# Reading an antibody interface with ribosomal protein uL23

Our target is uL23, a protein of the large subunit of the bacterial ribosome: MYYVIKRPLITEKNSILAEKGVYVFEVDKDASKDEIKKAVEKYFRVKVANVNTANCRGRSKRTRFGVSKPVAWKKALVRLNKGEKISLFEGA

Our starting binder is an antibody Fv: VH: QVQLVQSGAEVKKPGASVKVSCKASGYIFELFFINWVRQATGQGLEWMGYINIVKGQTGYAQKFQGRVTMTRNTSISTAYMELSSLRSEDTAVYYCARTVNTGDSKYAAYWGQGTTVTVSS VL: QSVLTQPPSVSAAPGQKVTISCSGSSSLIGKYYVSWYQQLPGTAPKLLIYDDNKRASGIPDRFSGSKSGTSATLGITGLQTGDEADYYCGTLDKSPNNALVFGGGTKLTVL

Backbone model:
């Protein structure tokens, strides 16, 4: 099955963003901002104000033939409408 | 689509422990909470606790505090509930459920098939 | 001793309408959204209604939910014998453990 949202990205910095209504996910590298918005709204039953994406470079791996090409991945910064929350990122 | 498949029935003696598994499929396991609910024969639904899958954070009903442990293994998309110091009153069907947890809303959209635990001497 | 109070049973004839009430405190039903579940004999519960009045996917529109103050109501019209089941309300009790609390359940008999 095709999954637009791959996993939440839980870090200290991203937890601070969640307090400000911005939630960070790893997403499918071919996912559009509109697809990401729709998936987040469907999965979490929230209203999304804005989606920003960033293309990220994965780590190179050592092989017996040398260093492999980095695997590209995409992250999304999803800002919710005021008053909306996703409990997944909160402590309580 | 979304499925929660639980481990099979258990028969236990008083004082023993039971660990029920709940294998999730058809969604990204880390995006949701799993709650555990039990139901004794002829009785209503009794909430036991939840686990936040990505963070591993738990919350338990006061009645089960100290006897219940909820865990998960994200690599195999499986949640677990372990109840110790079993008594005959713990005889029940145990359900896992995937819940929506958004603001002032919490509800269980998907349920496992249930696991019967019988505690008898 | 459920914090959400439901009548223990209700009955009505096929084709009729029935309502099932769920009462709680202003700090629960008055603050948090209500959900409704159907449990057919020998099966797991099934979500009918969430967020007070929204039908879950695949639930026919003869099932409806409403809330006024501290009382929520499940309505079922056009009763069928297959509607014979136990019905539960549920809501969030946020403090201290983010509980999902359930009413005591209502047995619906279709006569």
């Amino acid at each position: 099955m095709y999954y637009v949202i791959k996993r939440p990205l839980i870090t200290e910095k991203n937890s601070i963003l969640a307090e400000k209504g911005v939630y960070v996910f790893e997403v499918d590298k071919d996912a559009s901002k509109d697809e990401i918005k729709k998936a987040v709204e469907k999965y979490f039953r929230v209203k999304v104000a804005n989606v920003n994406t960033a293309n990220c470079r994965g780590r190179s791996k050592r092989t017996r033939f040398g260093v492999s090409k980095p695997v590209a991945w995409k992250k999304a910064l999803v800002r919710l409408n005021k008053g909306e929350k996703i409990s997944l990122f909160e402590g309580a | 689509q979304v499925q929660l498949v639980q481990s099979g029935a258990e028969v236990k003696k008083p004082g023993a422990s039971v660990k029920v598994s709940c294998k999730a499929s058809g969604y990204i396991f880390e995006l949701f909470f799993i709650n555990w609910v039990r139901q004794a024969t002829g009785q209503g639904l009794e909430w036991m606790g939840y686990i936040n899958i990505v963070k591993g954070q738990t919350g338990y009903a006061q009645k089960f505090q100290g006897r219940v442990t909820m865990t998960r293994n994200t690599s195999i998309s499986t949640a677990y509930m372990e109840l110790s110091s079993l008594r005959s009153e713990d005889t029940a069907v145990y359900y896992c459920a995937r819940t929506v947890n958004t603001g002032d809303s919490k509800y269980a959209a998907y349920w496992g098939q249930g696991t019967t635990v019988t505690v008898s001497s | 001793q459920s914090v959400l109070t439901q009548p223990p049973s209700v009955s009505a004839a096929p084709g009729q309408k029935v309502t099932i009430s769920c009462s709680g405190s202003s700090s629960l039903i008055g603050k948090y959204y209500v959900s409704w579940y159907q449990q057919l004999p020998g099966t797991a519960p099934k979500l009918l209604i969430y967020d007070d009045n929204k039908r879950a996917s695949g639930i026919p529109d003869r099932f409806s939910g409403s809330k006024s103050g501290t009382s929520a109501t499940l309505g079922i019209t056009g009763l069928q014998t297959g509607d014979e089941a136990d019905y539960y309300c549920g809501t969030l009790d946020k403090s201290p453990n983010n509980a999902l609390v359930f009413g005591g359940g209502t047995k619906l008999t279709v006569l």

Binder residues carry the label VH or VL, and the rest belong to the target. Numbering runs sequentially along each chain.

Let's look at the site. CDR-H1 meets a largely hydrophobic patch formed by target Tyr3, Ile5, Pro8, Phe25, Tyr43 and Phe44. CDR-H2 and CDR-H3 hold the target's tail from Ser87 onward, and VL Tyr50 hydrogen-bonds to target Arg45.

Every structure and outcome here comes from computation, not from measurement. We compare each mutant with the parent, meaning the best design so far.

## Target Arg45 and the tail

We begin with VH Ala109Asp, where the alanine has no steady target contact. Following this swap, the complex is predicted to be about equally stable, so the parent stays. The aspartate forms a salt bridge with target Arg45, and VH Tyr107 adds a hydrogen bond to it. But VH Arg98 brings a like charge close, and VH Thr102 and VL Tyr50 lose their hydrogen bonds to the target. The gains and losses probably cancel.

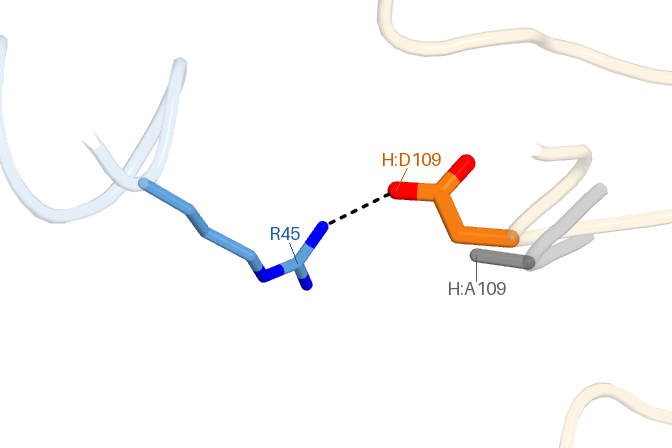
VH Ala109Asp is shown with the old side chain in gray, the new one in orange and target Arg45 in blue. Each close-up shows one of several predicted models, with close polar atoms joined by dashes; the text counts only contacts that most of the models share.

Next is VH Asn52Leu + Val54His. The asparagine hydrogen-bonds to the backbone of target Leu88, and the valine rests against Pro8, Ile10 and Leu88. With both swaps present, the binder's hold is expected to loosen sharply. The mutant has no reliable pose to inspect. Leucine's side chain cannot make that bond, and histidine may crowd a nonpolar spot, but we cannot divide the blame.

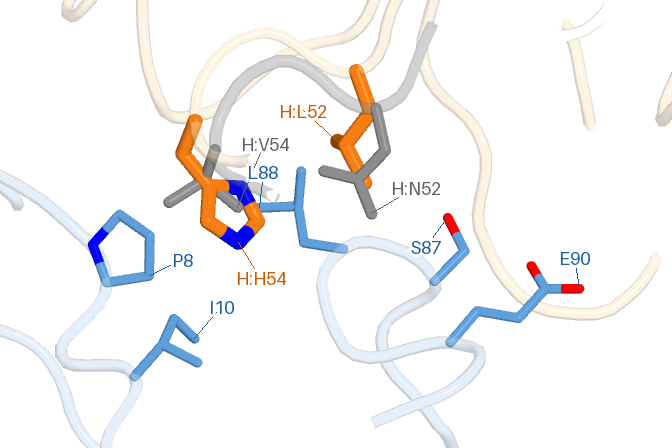
VH Asn52Leu + Val54His is shown near target Pro8, Ile10 and Leu88.

VH Phe33Glu replaces a ring lying against target Ser87 and Leu88. With it in place, the modelled binder plausibly binds far worse. No dependable pose emerges, though I suspect a negative charge is costly to bury beside that leucine.

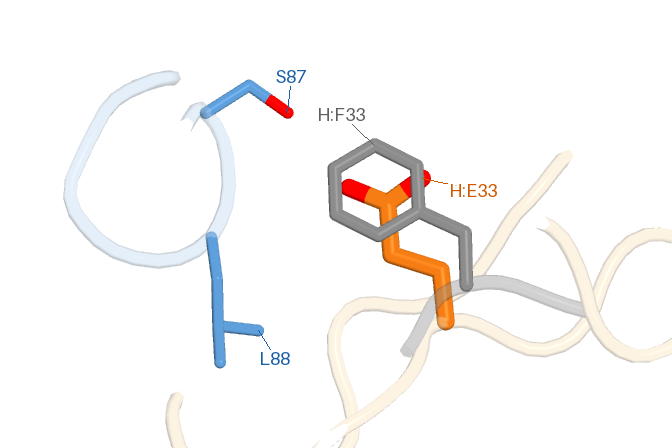
VH Phe33Glu appears beside target Ser87 and Leu88.

## Around the target's N-terminal patch

VH Leu31Phe changes a residue nestled among target Ile5, Pro8, Phe25, Tyr43 and Phe44. If I had to sum up the prediction in a word, it would be worse. The mutant's placement is uncertain. Both side chains are hydrophobic, so the likely problem is fitting a larger, rigid ring into this space.

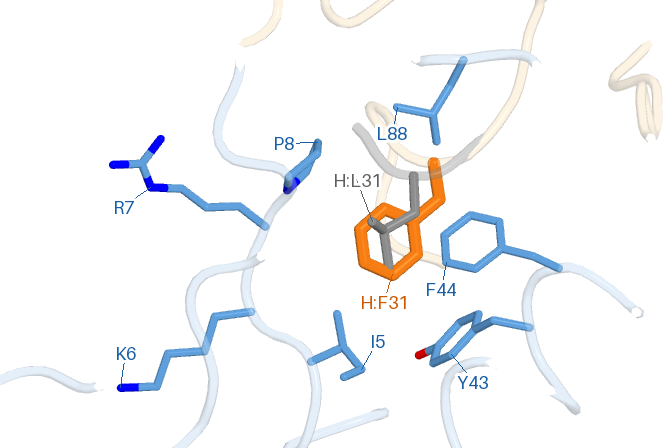
VH Leu31Phe is shown among target Ile5, Pro8, Tyr43 and Phe44.

Now take VH Gly26Val + Tyr27Leu. The glycine grazes target Met1 and Tyr3, while the tyrosine's backbone hydrogen-bonds to Tyr3. Predicted binding trails the parent's by a wide margin, with no trustworthy contacts to explain it. A branched valine, or the loss of the ring, might alter the loop's shape.

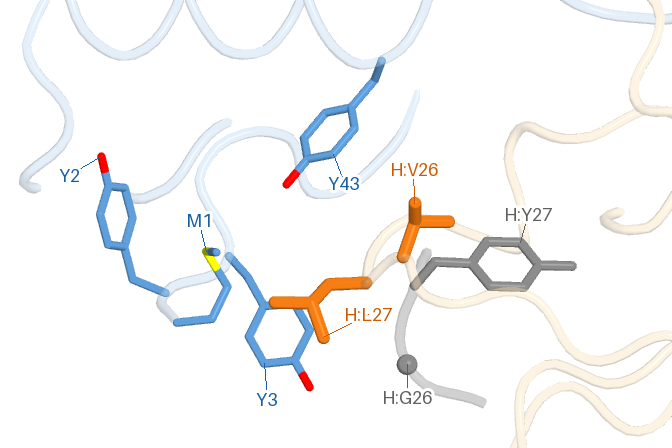
VH Gly26Val + Tyr27Leu appears with target Met1, Tyr2, Tyr3 and Tyr43.

In VH Ile28Phe + Glu30Met, we replace an isoleucine that leans on target Tyr3 and a glutamate that just reaches Arg7, Pro8 and Leu88. Following these swaps, the computed complex is less stable, and its geometry is unsettled. The ring may be too bulky, or the acid may be missed near Arg7.

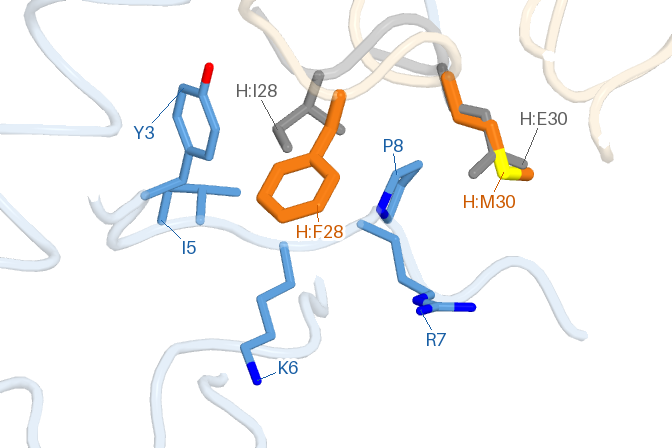
VH Ile28Phe + Glu30Met is shown along target Tyr3, Ile5, Lys6, Arg7 and Pro8.

Consider VH Gly26Met + Val54Ala. Again, the glycine skims target Met1 and Tyr3, and the valine sits against Pro8, Ile10 and Leu88. Provided both swaps are present, the hold is predicted to tighten, and this mutant becomes the parent. The methionine now lies against target Met1, the alanine only brushes the valine's old partners, and VH Leu31 gains contact with Arg7. Added nonpolar contact, relief of crowding, or both could be responsible.

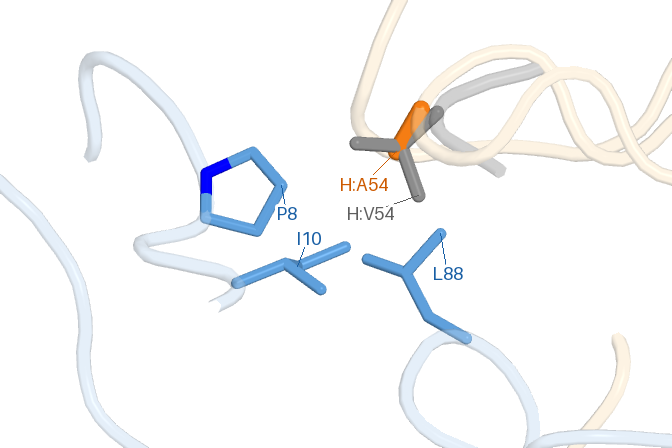
VH Val54Ala is shown facing target Pro8, Ile10 and Leu88.

From that parent comes VH Met26Glu + Asn101Ser. The methionine touches target Met1, and the asparagine bonds through its backbone to Ser87. With this pair in place, the prediction is that the binder plausibly binds worse. Serine keeps those backbone bonds, while glutamate makes only glancing contact with Met1 and Tyr3. That points toward lost methionine packing, although neither swap is tested alone.

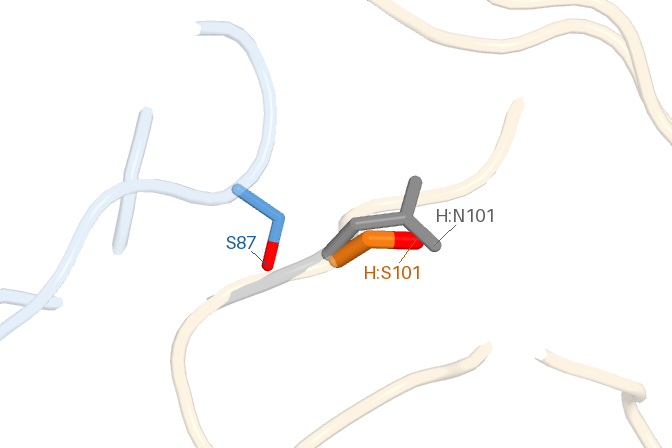
VH Asn101Ser appears next to target Ser87.

What about VH Ile28Arg + Glu30Arg? The isoleucine contacts target Tyr3, and the glutamate lightly touches Pro8 and Leu88. If I had to sum up the prediction briefly, it would be much worse. There is no convincing pose, but two new positive charges near target Lys6 and Arg7 could well be repelled.

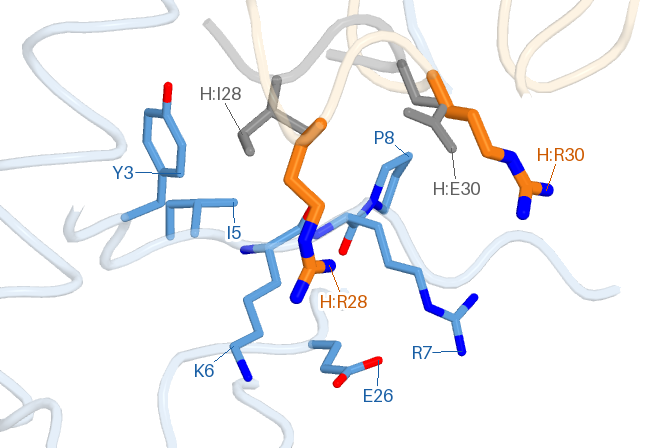
VH Ile28Arg + Glu30Arg is laid onto the parent's pose beside target Tyr3, Lys6, Arg7 and Pro8.

## CDR-H3 and its neighbours

VH Tyr107Val + Ala109Asp replaces a tyrosine that grazes target Arg45 and an alanine with no consistent target partner. Predicted binding surpasses the parent's, so we carry both swaps forward. The aspartate makes a salt bridge to Arg45, which the valine scarcely reaches. Along the target's tail, VH Phe33 gains packing with Gly91 and Ala92, and VH Tyr50 with Ala92, while VH Lys55, VH Asn101 and VH Thr102 give up hydrogen bonds.

Remember that the aspartate alone is neutral in the starting design. Perhaps a smaller neighbour lets the salt bridge pay off, but the parent has changed too, so we cannot credit the valine by itself.

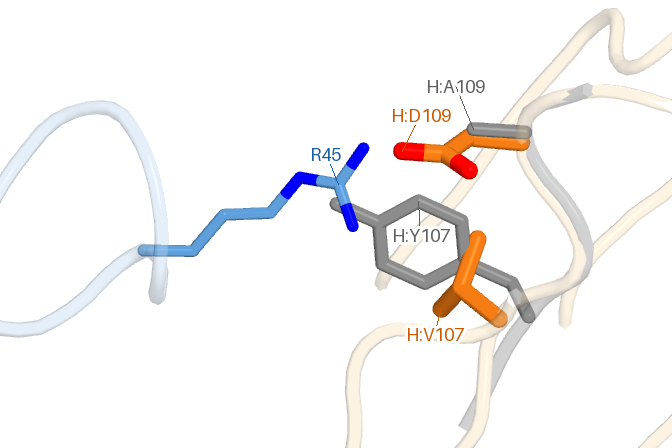
VH Tyr107Val + Ala109Asp is shown around target Arg45.

Now we try VH Phe33Asn + Asn101Leu. The ring covers target Ser87, Leu88, Gly91 and Ala92, while the old asparagine pairs backbone to backbone with Ser87 and bonds to the backbone of Ala92. Following these swaps, the modelled complex is about as stable, and we keep the parent. The positions seem to trade jobs: VH Asn33 bonds to Ala92, and VH Leu101 packs against Ser87 and Ala92 while keeping the backbone pairing. New hydrogen bonds to target Gly91 and Phe44 may also offset contacts lost elsewhere.

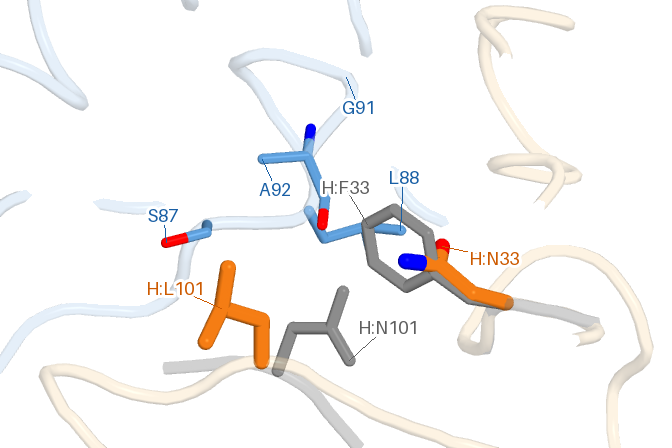
VH Phe33Asn + Asn101Leu appears with target Ser87, Leu88, Gly91 and Ala92.

## From the hydrophobic patch across to the tail

VH Ile28Pro changes only the isoleucine resting on target Tyr3. Provided the proline is present, the hold is expected to tighten greatly, and we have a new parent. Proline touches both Tyr3 and Tyr43. Meanwhile, VH Glu30 gains a salt bridge with target Arg7 and VH Ala54 settles against Pro8, although some packing with Gly91 and Ala92 disappears. My inference is that this compact ring, which restricts the backbone, sets CDR-H1 in a shape that suits the patch.

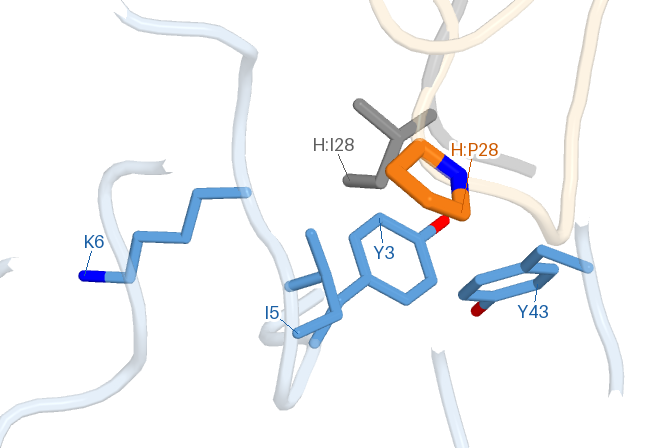
VH Ile28Pro is shown with target Tyr3, Ile5, Lys6 and Tyr43.

VH Phe33Tyr adds a hydroxyl to the ring against target Ser87 and Leu88. With it in place, the modelled binder plausibly binds about the same, so the parent stands. Tyrosine keeps the Leu88 contact and hydrogen-bonds to the backbone of Ser87, while VH Asp109 loses packing with Arg45 and VH Arg98 is no longer close to it. The new bond may merely repay the cost of taking a hydroxyl out of water.

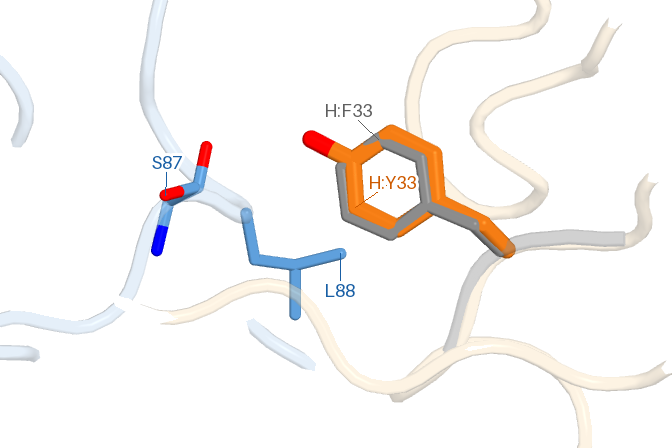
VH Phe33Tyr appears beside target Ser87 and Leu88.

VH Phe33Met trades that same ring, on Ser87 and Leu88, for a flexible chain. In a word, the prediction is neutral, and phenylalanine stays. Methionine still meets Leu88, though VH Leu31, VH Asn101 and VH Asp109 each lose some target contact. Apparently an aromatic ring is not essential here.

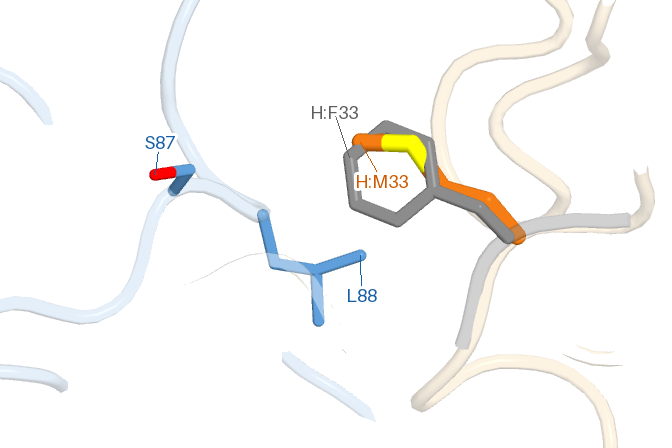
VH Phe33Met is shown with target Ser87 and Leu88.

In VH Tyr27Gln + Thr102Met, the old tyrosine bonds through its backbone to target Tyr3, and the threonine tucks among Phe44, Val46, Lys85 and Ile86. Computed binding trails that of the parent. Glutamine preserves the backbone bond, but methionine gives up the threonine's packing and bonds through its backbone to Ser87. Despite new contacts from VH Pro28 and VH Asn101, CDR-H1 loses its Arg7 salt bridge and some packing with Tyr43 and Phe44. Methionine may be too long for the niche, though the missing tyrosine could matter too.

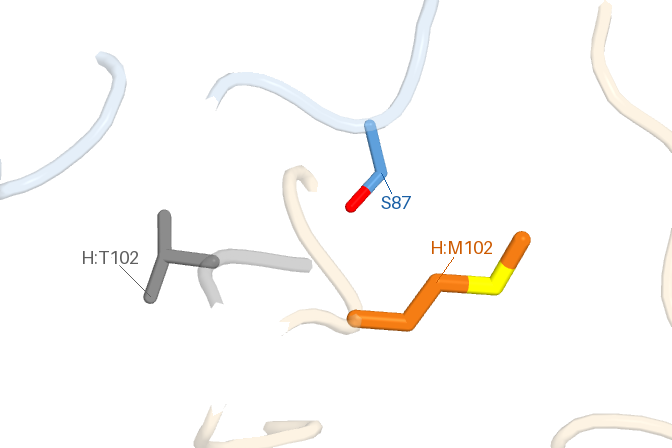
VH Thr102Met is shown near target Ser87, with the parent laid onto the mutant's pose.

## The whole interface

The best design is the mutant that introduces VH Ile28Pro. It carries VH Gly26Met + Ile28Pro + Val54Ala + Tyr107Val + Ala109Asp, has a confidently modelled interface, and is predicted to bind far better than the start.

Here is its sequence: VH: QVQLVQSGAEVKKPGASVKVSCKASMYPFELFFINWVRQATGQGLEWMGYINIAKGQTGYAQKFQGRVTMTRNTSISTAYMELSSLRSEDTAVYYCARTVNTGDSKVADYWGQGTTVTVSS VL: QSVLTQPPSVSAAPGQKVTISCSGSSSLIGKYYVSWYQQLPGTAPKLLIYDDNKRASGIPDRFSGSKSGTSATLGITGLQTGDEADYYCGTLDKSPNNALVFGGGTKLTVL

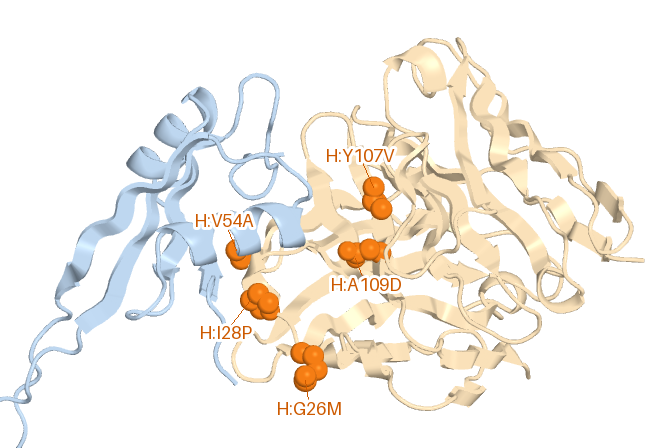
The final complex shows the target in pale blue and the binder in pale orange, with side chains that differ from the start as orange spheres.

So what does this target want? At the hydrophobic patch, the predictions favor a compact proline at VH 28, our clearest single gain, and leucine at VH 31. The best model also puts VH Phe32 against target Tyr43 and an acid at VH 30 opposite Arg7. Methionine at VH 26 and a small alanine at VH 54 are favored as a pair, as are valine at VH 107 and aspartate at VH 109 beside target Arg45.

Along the tail, the favored design hydrogen-bonds to the target's backbone through VH Asn52 and the main chain of VH 101, with a small threonine tucked in at VH 102. VH 33 tolerates several uncharged side chains.

The predictions argue against an acid at VH 33 or a ring at VH 31. More tentatively, because these swaps come in pairs, they disfavor positive charges facing target Lys6 and Arg7, bulk at VH 28, 54 or 102, and giving up VH Tyr27 or VH Asn52.